# Reading an antibody interface, mutation by mutation

Our target is the bacterial large ribosomal subunit protein uL29.

Target sequence: MKNSEITALSAEDLQEKLNTEKANLQTMRFAHAISPLENPIKIRETKRLVARLSTEVRRRENEANS

Starting antibody Fv: VH: EVQLLESGGGLVQPGGSLRLSCAASGFTLSNHRMSWVRQAPGKGLEWVSSIRADSGKTYYADSVKGRFTISRDNSKNTLYLQMNSLRAEDTAVYYCARGGHPSVVYTIPLDVWGQGTTVTVSS VL: QAVLTQPASLSASPGASASLTCTLRSGFDVGINDIYWYQQKPGSPPQYLLRYESDSDKQQGSGVPSRFSGSKDASANAGILLISGLQSEDEADYYCMISLNIVYVFGGGTKLTVL

Co-folded model of the target and the binder:
């Protein structure tokens, strides 16, 4: 997902996307712990996406508070 | 001053219906995600339903899905919960709650709460 | 099984610290969830206290004293609410909450007694 797509999300879509990707990450980590067939690259990519979405949420929160 | 005031609670028989209202003041209700949260006597908090600010999309707890309908009237700055097919386990104090800052950031899902209105479902 | 588990009660002395835990069920990871905390006094609605994700990603509720703080214990898969310098008015019920996809999930609550 490109940074331009993240910055274009509405506040509610951004929060729901973040929550969805967190849920995906939990599912992949649980599946990997039970069966190490899961691709570790996918887990790392999802962690990075969660971090990028969280950063954008934080950026907007700070702008609203300034 | 930001305030939420619930009303419409009361005593109702099982299978009955009741409509709760939540009047908002000090802010524009349609700019915020709004939620209903209930608390049974002596019990903890249970999320019931939410409505999105931008799309008006609605979400429901499994325990109320198909029986309860959340809605809002932006001209009256008021949130509603239509409760149908009420059961004894729906007995609770019902709170309305506001999601955080309106336009760009939605990081505090339940930052302002009303005083609650009591619903008792009893034969 | 409950998604969030809190001890039913906790007691601590005035001036001491209380550490309230919120443990996530297996299959949920405290490290990637924002943990929200609410205080409820008898006869009153809940009040938002704070959100904790990390030391660089947290938010204090409006008017909430700095003696209330959040943290996480990754080894216990738990969020933590720390209340330092306990005062008698801190006696209340405390709930943790996470946003799980599009729903909100509360813990069962902890009754804090200050004595």
């Amino acid at each position: 997902m490109k940074n331009s797509e993240i910055t274009a999300l509405s506040a509610e879509d951004l929060q729901e996307k973040l929550n969805t990707e967190k849920a995906n990450l939990q599912t992949m980590r649980f599946a990997h712990a039970i069966s190490p067939l899961e691709n570790p690259i996918k887990i790392r990519e999802t962690k990075r996406l969660v971090a990028r979405l969280s950063t954008e949420v934080r950026r907007r929160e700070n702008e609203a508070n300034s | 001053e930001v305030q939420l005031l619930e009303s419409g609670g009361g005593l109702v028989q099982p299978g009955g219906s009741l409509r709760l209202s939540c009047a908002a003041s000090g802010f524009t209700l349609s700019n915020h995600r709004m939620s209903w949260v209930r608390q049974a006597p002596g019990k903890g908090l249970e999320w019931v339903s939410s409505i999105r600010a931008d799309s008006g999309k609605t979400y429901y707890a499994d325990s109320v899905k198909g029986r309860f309908t959340i809605s809002r009237d932006n001209s009256k700055n008021t949130l509603y919960l239509q409760m149908n097919s009420l059961r004894a386990e729906d007995t609770a104090v019902y709170y309305c709650a506001r999601g955080g800052h309106p336009s760009v950031v939605y990081t505090i899902p339940l930052d302002v709460w009303g005083q609650g209105t009591t619903v008792t479902v009893s034969s | 099984q409950a998604v969030l588990t809190q001890p039913a009660s906790l007691s601590a002395s005035p001036g001491a610290s209380a550490s309230l835990t919120c443990t996530l069920r297996s299959g949920f990871d405290v490290g990637i969830n924002d943990i929200y905390w609410y205080q409820q006094k008898p006869g009153s609605p809940p009040q938002y206290l704070l959100r904790y994700e990390s030391d660089s990603d947290k938010q204090q509720g409006s008017g909430v004293p700095s003696r209330f703080s959040g943290s996480k214990d990754a080894s216990a898969n738990a969020g933590i609410l720390l209340i330092s310098g306990l005062q008698s008015e801190d006696e209340a019920d405390y709930y943790c909450m996470i946003s799980l996809n599009i729903v909100y999930v509360f813990g069962g609550g902890t009754k804090l007694t200050v004595l």

Every structure and binding outcome here comes from computational prediction, and none has been measured.

## The light-chain loops and their neighbours

We begin with light-chain N101→L in CDR-L3, numbering each chain sequentially. The asparagine hydrogen-bonds to target T20 and has a backbone hydrogen bond with N19. Predicted binding is unchanged, so the start remains our working design. Leucine keeps the backbone bond and rests against T20 and A23, while heavy-chain V104 picks up target A64. Trading a polar contact for packing seems to come out even.

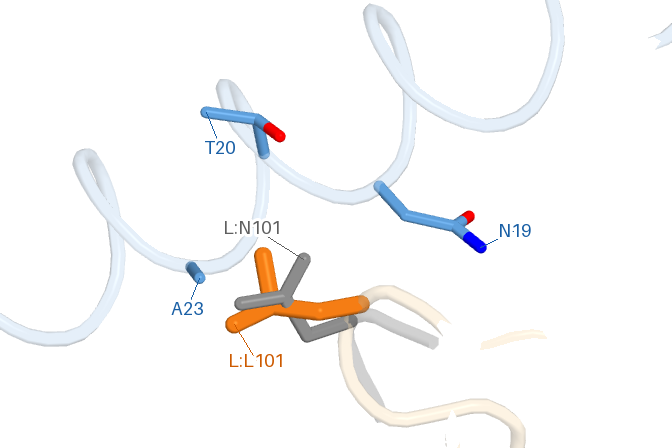
Light-chain N101→L beside target N19, T20 and A23, with the old side chain gray, the new one orange and target residues blue. Throughout, dashed lines are the polar contacts of just the one model drawn; the description keeps to bonds found in a majority of the models.

Now take light-chain I32→V in CDR-L1. Isoleucine lies against target K22, L25 and Q26, with a backbone hydrogen bond to K22. There is no predicted gain or loss, and we keep isoleucine. Valine lets go of K22 but still covers L25 and Q26, which may be the part that matters.

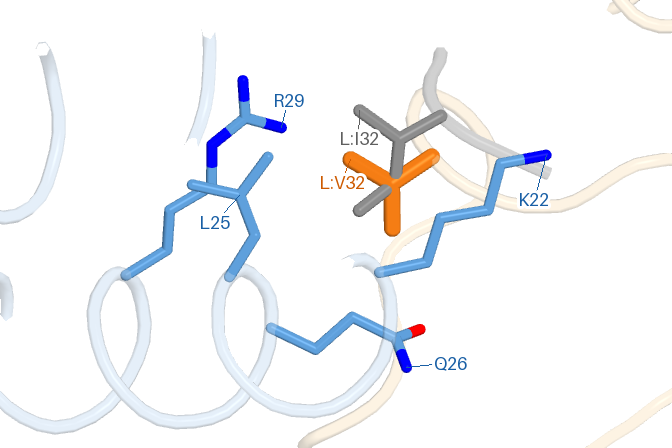
Light-chain I32→V with target K22, L25, Q26 and R29.

Next door, light-chain N33→L replaces an asparagine that hydrogen-bonds to target Q26. This variant is predicted to bind more weakly, and we set it aside. It yields no reliable model of the complex, so we can only infer that leucine is a poor substitute for a small amide facing glutamine.

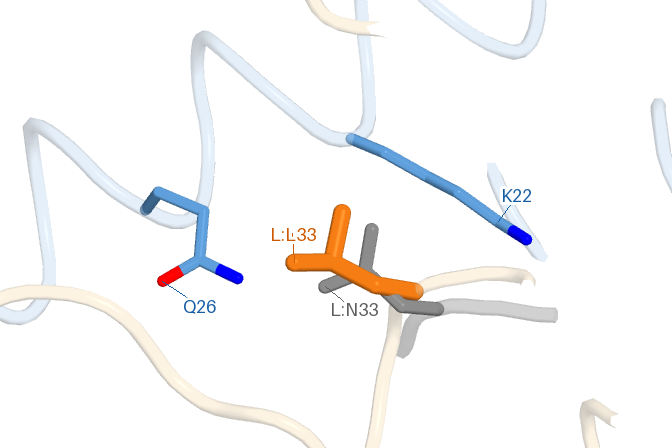
Light-chain N33→L with target K22 and Q26.

The next step pairs heavy-chain T107→I in CDR-H3 with light-chain D57→E in CDR-L2. The threonine touches target V57 and hydrogen-bonds to E61; the aspartate forms a salt bridge with target R58. Predicted binding holds level, and neither mutation is kept. Isoleucine retains only packing against E61. Glutamate preserves the bridge but sits near E61's negative charge, so neither offers an obvious advantage.

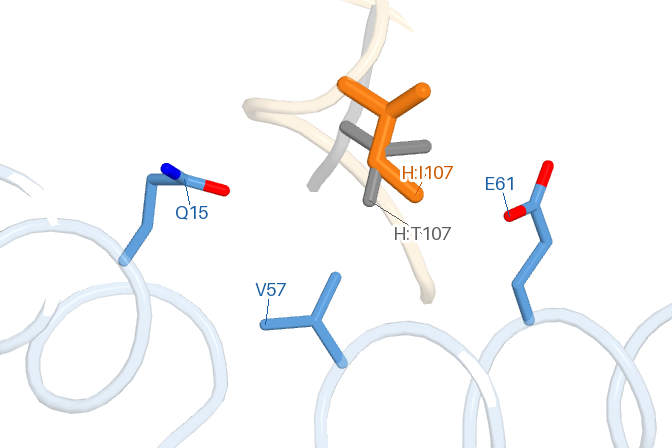
Heavy-chain T107→I with target Q15, V57 and E61.

Let's return to the asparagine bonded to target N19 and T20, this time with light-chain N101→G. Predicted binding is improved, and glycine enters the working design. It only grazes N19, T20 and A23, while heavy-chain V105 gains contact with target V57. Since leucine made no difference here, the benefit may come from glycine's small size or backbone freedom letting the antibody settle differently.

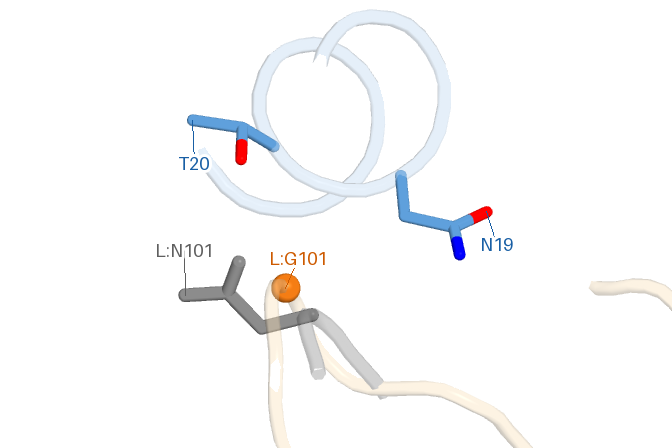
Light-chain N101→G with target N19 and T20.

## The heavy-chain loops and the acidic patch

On the heavy chain, we combine R52→H in CDR-H2 with V104→L in CDR-H3. The arginine lies against target E12 and forms salt bridges with D13 and E16; the valine touches target R60 and A64. The result is a large predicted loss, and we discard the pair. No dependable binding arrangement emerges. Losing a positive charge beside those acids is a plausible cause, though this step cannot separate the two mutations.

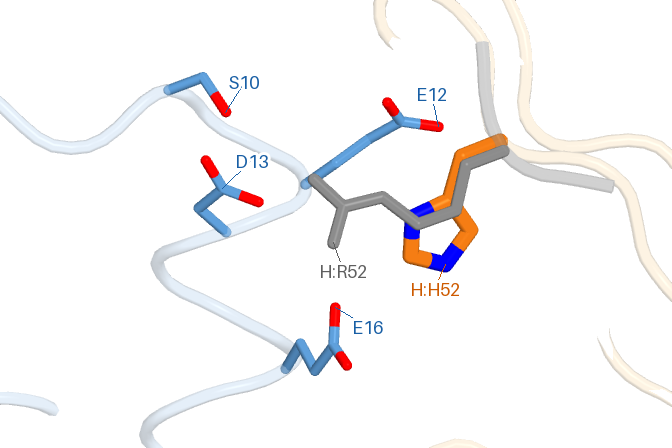
Heavy-chain R52→H with target S10, E12, D13 and E16.

What about heavy-chain R52→Q alone, replacing that same partner of target E12, D13 and E16? It is predicted to bind far more weakly, so arginine stays. Again the complex cannot be placed with confidence, but now a single position is responsible. Glutamine is neutral and histidine mostly so, and both are shorter than arginine, suggesting that this patch needs a positive charge with reach.

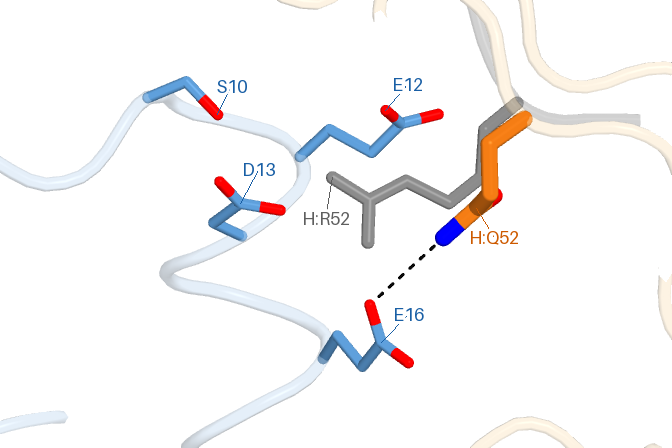
Heavy-chain R52→Q with target S10, E12, D13 and E16.

Next come heavy-chain Y59→K and V105→Y. The CDR-H2 tyrosine hydrogen-bonds to target E16, and the CDR-H3 valine sits against target V57 and R60. Predicted binding is reduced, and we keep neither. The structure is too uncertain to read. Lysine might miss the tyrosine's bonding geometry, or the new ring might crowd the target helix; either mutation could be responsible.

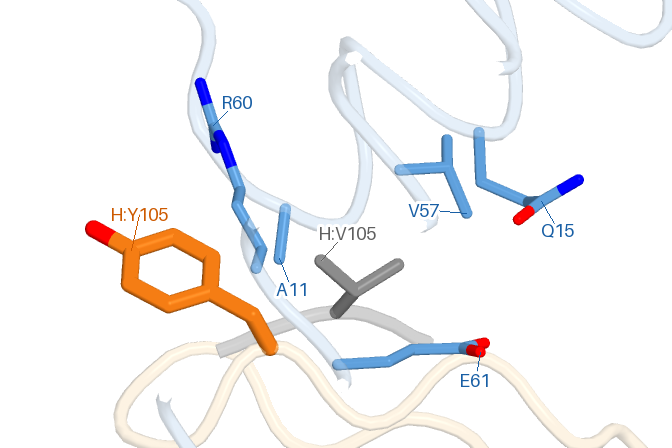
Heavy-chain V105→Y with target A11, Q15, V57, R60 and E61.

Consider heavy-chain V104→I together with light-chain I32→H. The valine contacts target R60 and A64, while the light-chain isoleucine covers target L25 and Q26 and has its backbone bond with K22. We get a predicted loss, and the working design stands. The new heavy-chain isoleucine scarcely reaches A64, and histidine exchanges the old contacts for packing and a hydrogen bond with target R29. Both sites give up nonpolar contact, which the new bond apparently does not repay.

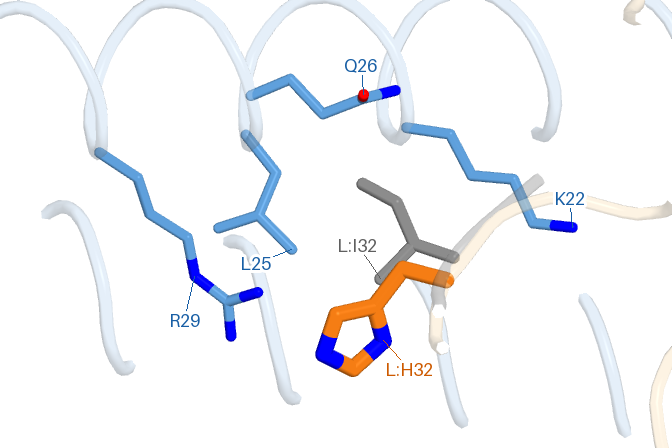
Light-chain I32→H with target K22, L25, Q26 and R29.

## CDR-L1 and the CDR3 loops

This step changes two aspartates: heavy-chain D111→A in CDR-H3 and light-chain D34→S in CDR-L1. The first has no consistent contact with the target, and the second forms a salt bridge with target K22. The variant is predicted to bind more tightly, and both mutations are carried forward. Neither new residue steadily touches the target, but K22 now pairs with light-chain E53. Perhaps the lysine does just as well with that partner, while shedding negative charge helps near the target's acids. We cannot credit either mutation alone.

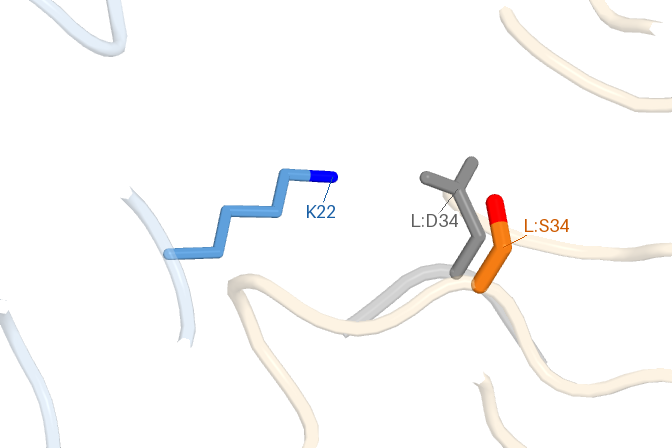
Light-chain D34→S with target K22.

In CDR-L3, light-chain I102→N changes a residue resting against target E16. Predicted binding is unchanged, and isoleucine stays. Asparagine makes the same contact, so this spot does not appear to require a hydrophobic side chain.

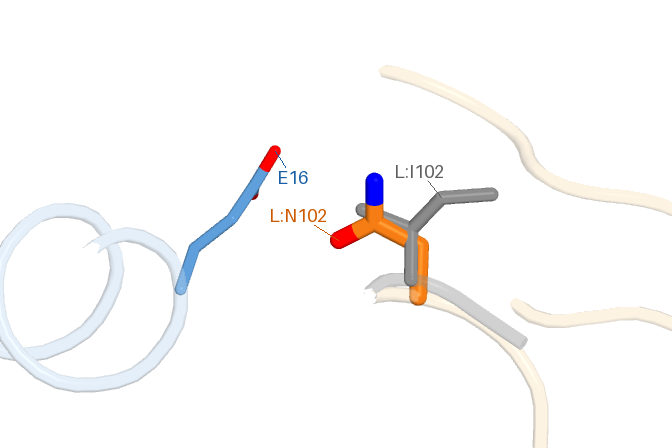
Light-chain I102→N with target E16.

Now we pair light-chain D29→W and I32→Q. The aspartate has a salt bridge with target R29 and a backbone hydrogen bond with Q26. The isoleucine touches target K22 and Q26, with its backbone bond to K22. The outcome is a predicted loss, so both are dropped. Tryptophan keeps its backbone bond and spreads over Q26, R29 and F30; glutamine meets L25, Q26 and R29 but leaves K22. The added packing probably fails to make up for the lost salt bridge, the polar residue at light-chain position 32, or both.

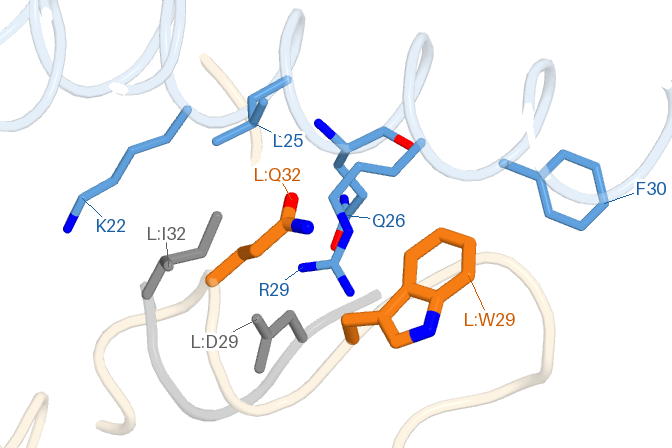
Light-chain D29→W and I32→Q with target K22, L25, Q26, R29 and F30.

Back in CDR-H3, heavy-chain P102→L replaces a proline with no lasting target contact. Predicted binding stays about the same, and we retain proline. Leucine brushes target A11 and E12, and heavy-chain V105 also reaches A11, but these additions seem too marginal to matter.

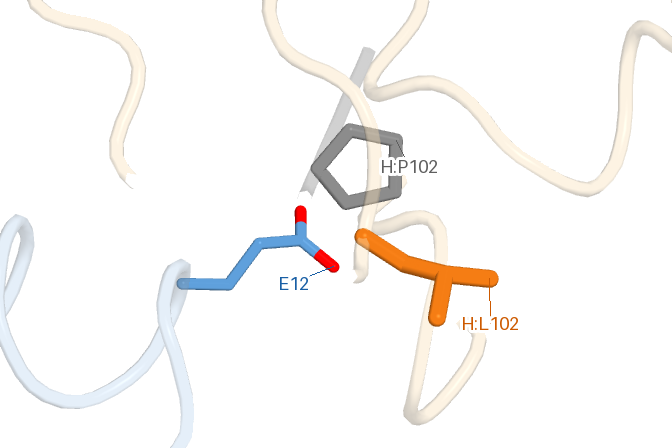
Heavy-chain P102→L with target E12.

## The target helix from N19 to F30

Light-chain F28→L alters a CDR-L1 residue whose ring leans on target Q26. Here we see a predicted gain, and leucine joins the working design. It leans on Q26 too, so the contacts do not explain the difference. A smaller side chain may simply fit the loop more comfortably.

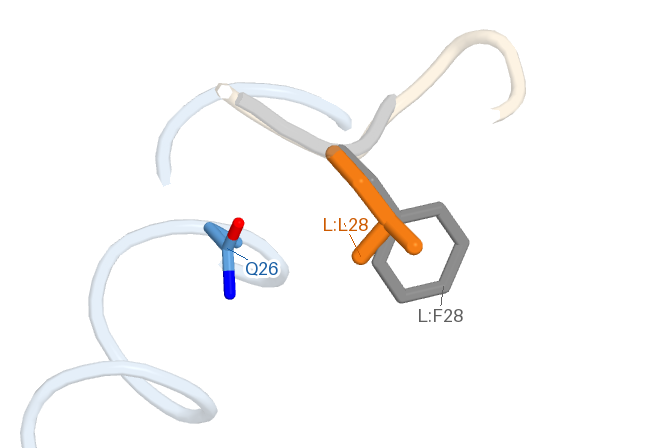
Light-chain F28→L with target Q26.

With light-chain N33→T, we revisit the asparagine that hydrogen-bonds to target Q26. Predicted binding is reduced, and asparagine stays. Threonine still bonds to Q26, and light-chain S99 gains a hydrogen bond to target N19, but light-chain I32 loses its packing against K22. Taken with the leucine result, this suggests that asparagine's particular shape matters along with its polarity.

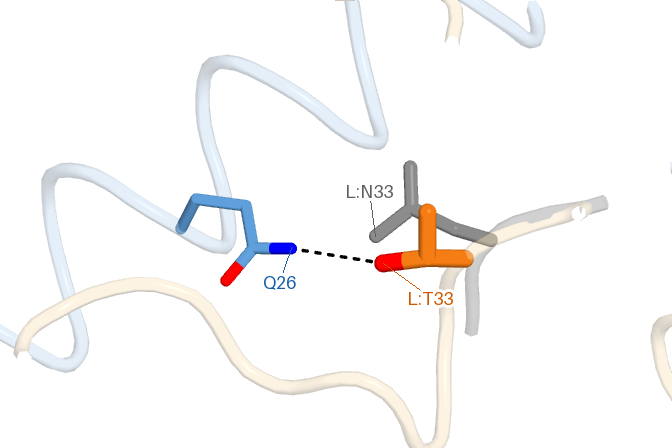
Light-chain N33→T with target Q26.

Light-chain S99→T, in CDR-L3, adds a methyl group to a residue only just in reach of target N19. The prediction shows no real change in binding, so we keep serine. Threonine's contact is equally faint, which probably leaves the methyl little to do.

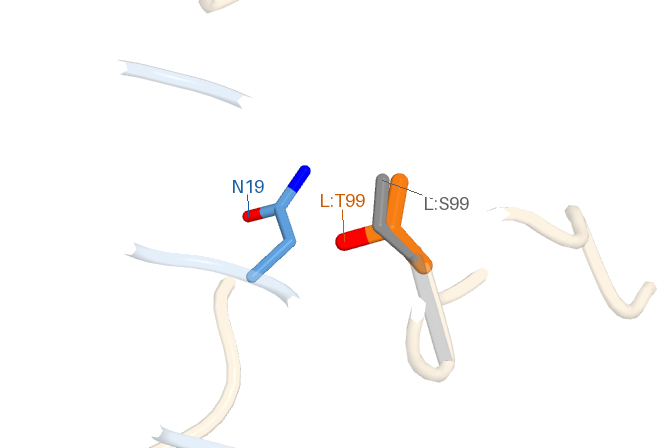
Light-chain S99→T with target N19.

Then there is light-chain S26→P in CDR-L1, where serine skims target F30. Predicted binding is unchanged, and the mutation is not adopted. Proline also skims F30, and heavy-chain T107 regains packing and a hydrogen bond with target E61. This edge of the loop seems to tolerate a stiffer backbone without profiting from it.

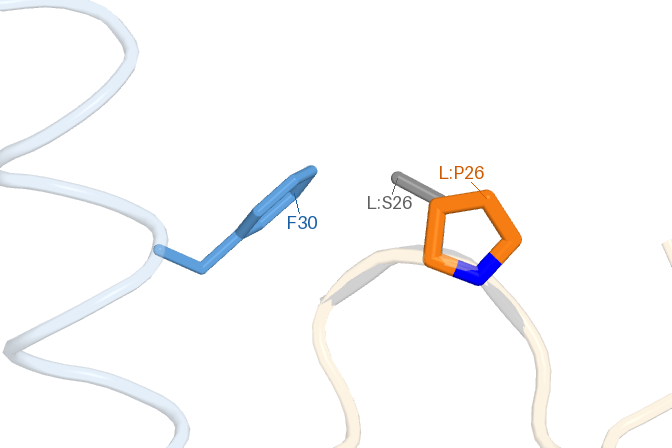
Light-chain S26→P with target F30.

## The interface as a whole

The best design in the series carries heavy-chain D111→A and light-chain F28→L, D34→S and N101→G. It is predicted to bind far more tightly than the start, and its interface is modelled with confidence.

Its sequence: VH: EVQLLESGGGLVQPGGSLRLSCAASGFTLSNHRMSWVRQAPGKGLEWVSSIRADSGKTYYADSVKGRFTISRDNSKNTLYLQMNSLRAEDTAVYYCARGGHPSVVYTIPLAVWGQGTTVTVSS VL: QAVLTQPASLSASPGASASLTCTLRSGLDVGINSIYWYQQKPGSPPQYLLRYESDSDKQQGSGVPSRFSGSKDASANAGILLISGLQSEDEADYYCMISLGIVYVFGGGTKLTVL

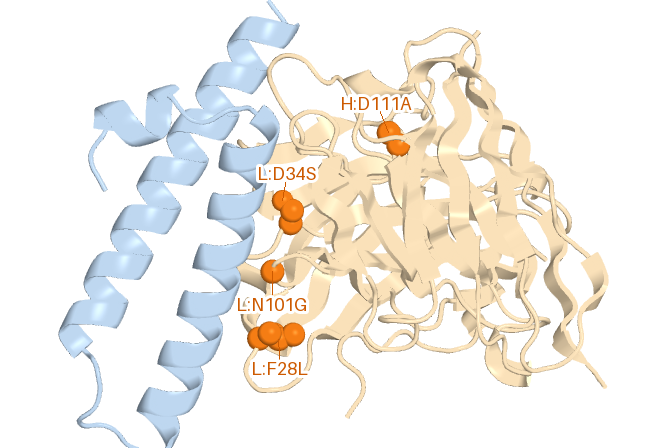
The whole final complex, with the target pale blue, the binder pale orange and side chains that differ from the start as orange spheres.

So what does this target want? At its acidic patch of E12, D13 and E16, the predictions favor a long, positive side chain, most clearly heavy-chain R52. Heavy-chain R33 and Y59 add a salt bridge and a hydrogen bond there, though neither is tested alone.

Along target K22 to R29, they favor asparagine at light-chain 33 and leucine over phenylalanine at light-chain 28. Paired mutations also suggest keeping an aliphatic residue at light-chain 32, where isoleucine and valine both serve, and an acid at light-chain 29 facing target R29. Target K22 retains an acidic partner in light-chain E53. On the other helix, heavy-chain V104 and V105 supply compact packing against target A64 and E61, and light-chain R51 pairs with E61.

The predictions also favor glycine at light-chain 101 and, as a pair, small neutral residues at light-chain 34 and heavy-chain 111. They argue against neutralizing heavy-chain R52 or replacing light-chain N33 and, less certainly, against enlarging the CDR-H3 valines. Above all, they give little reward for bulk: every mutation retained for a predicted gain makes a side chain smaller.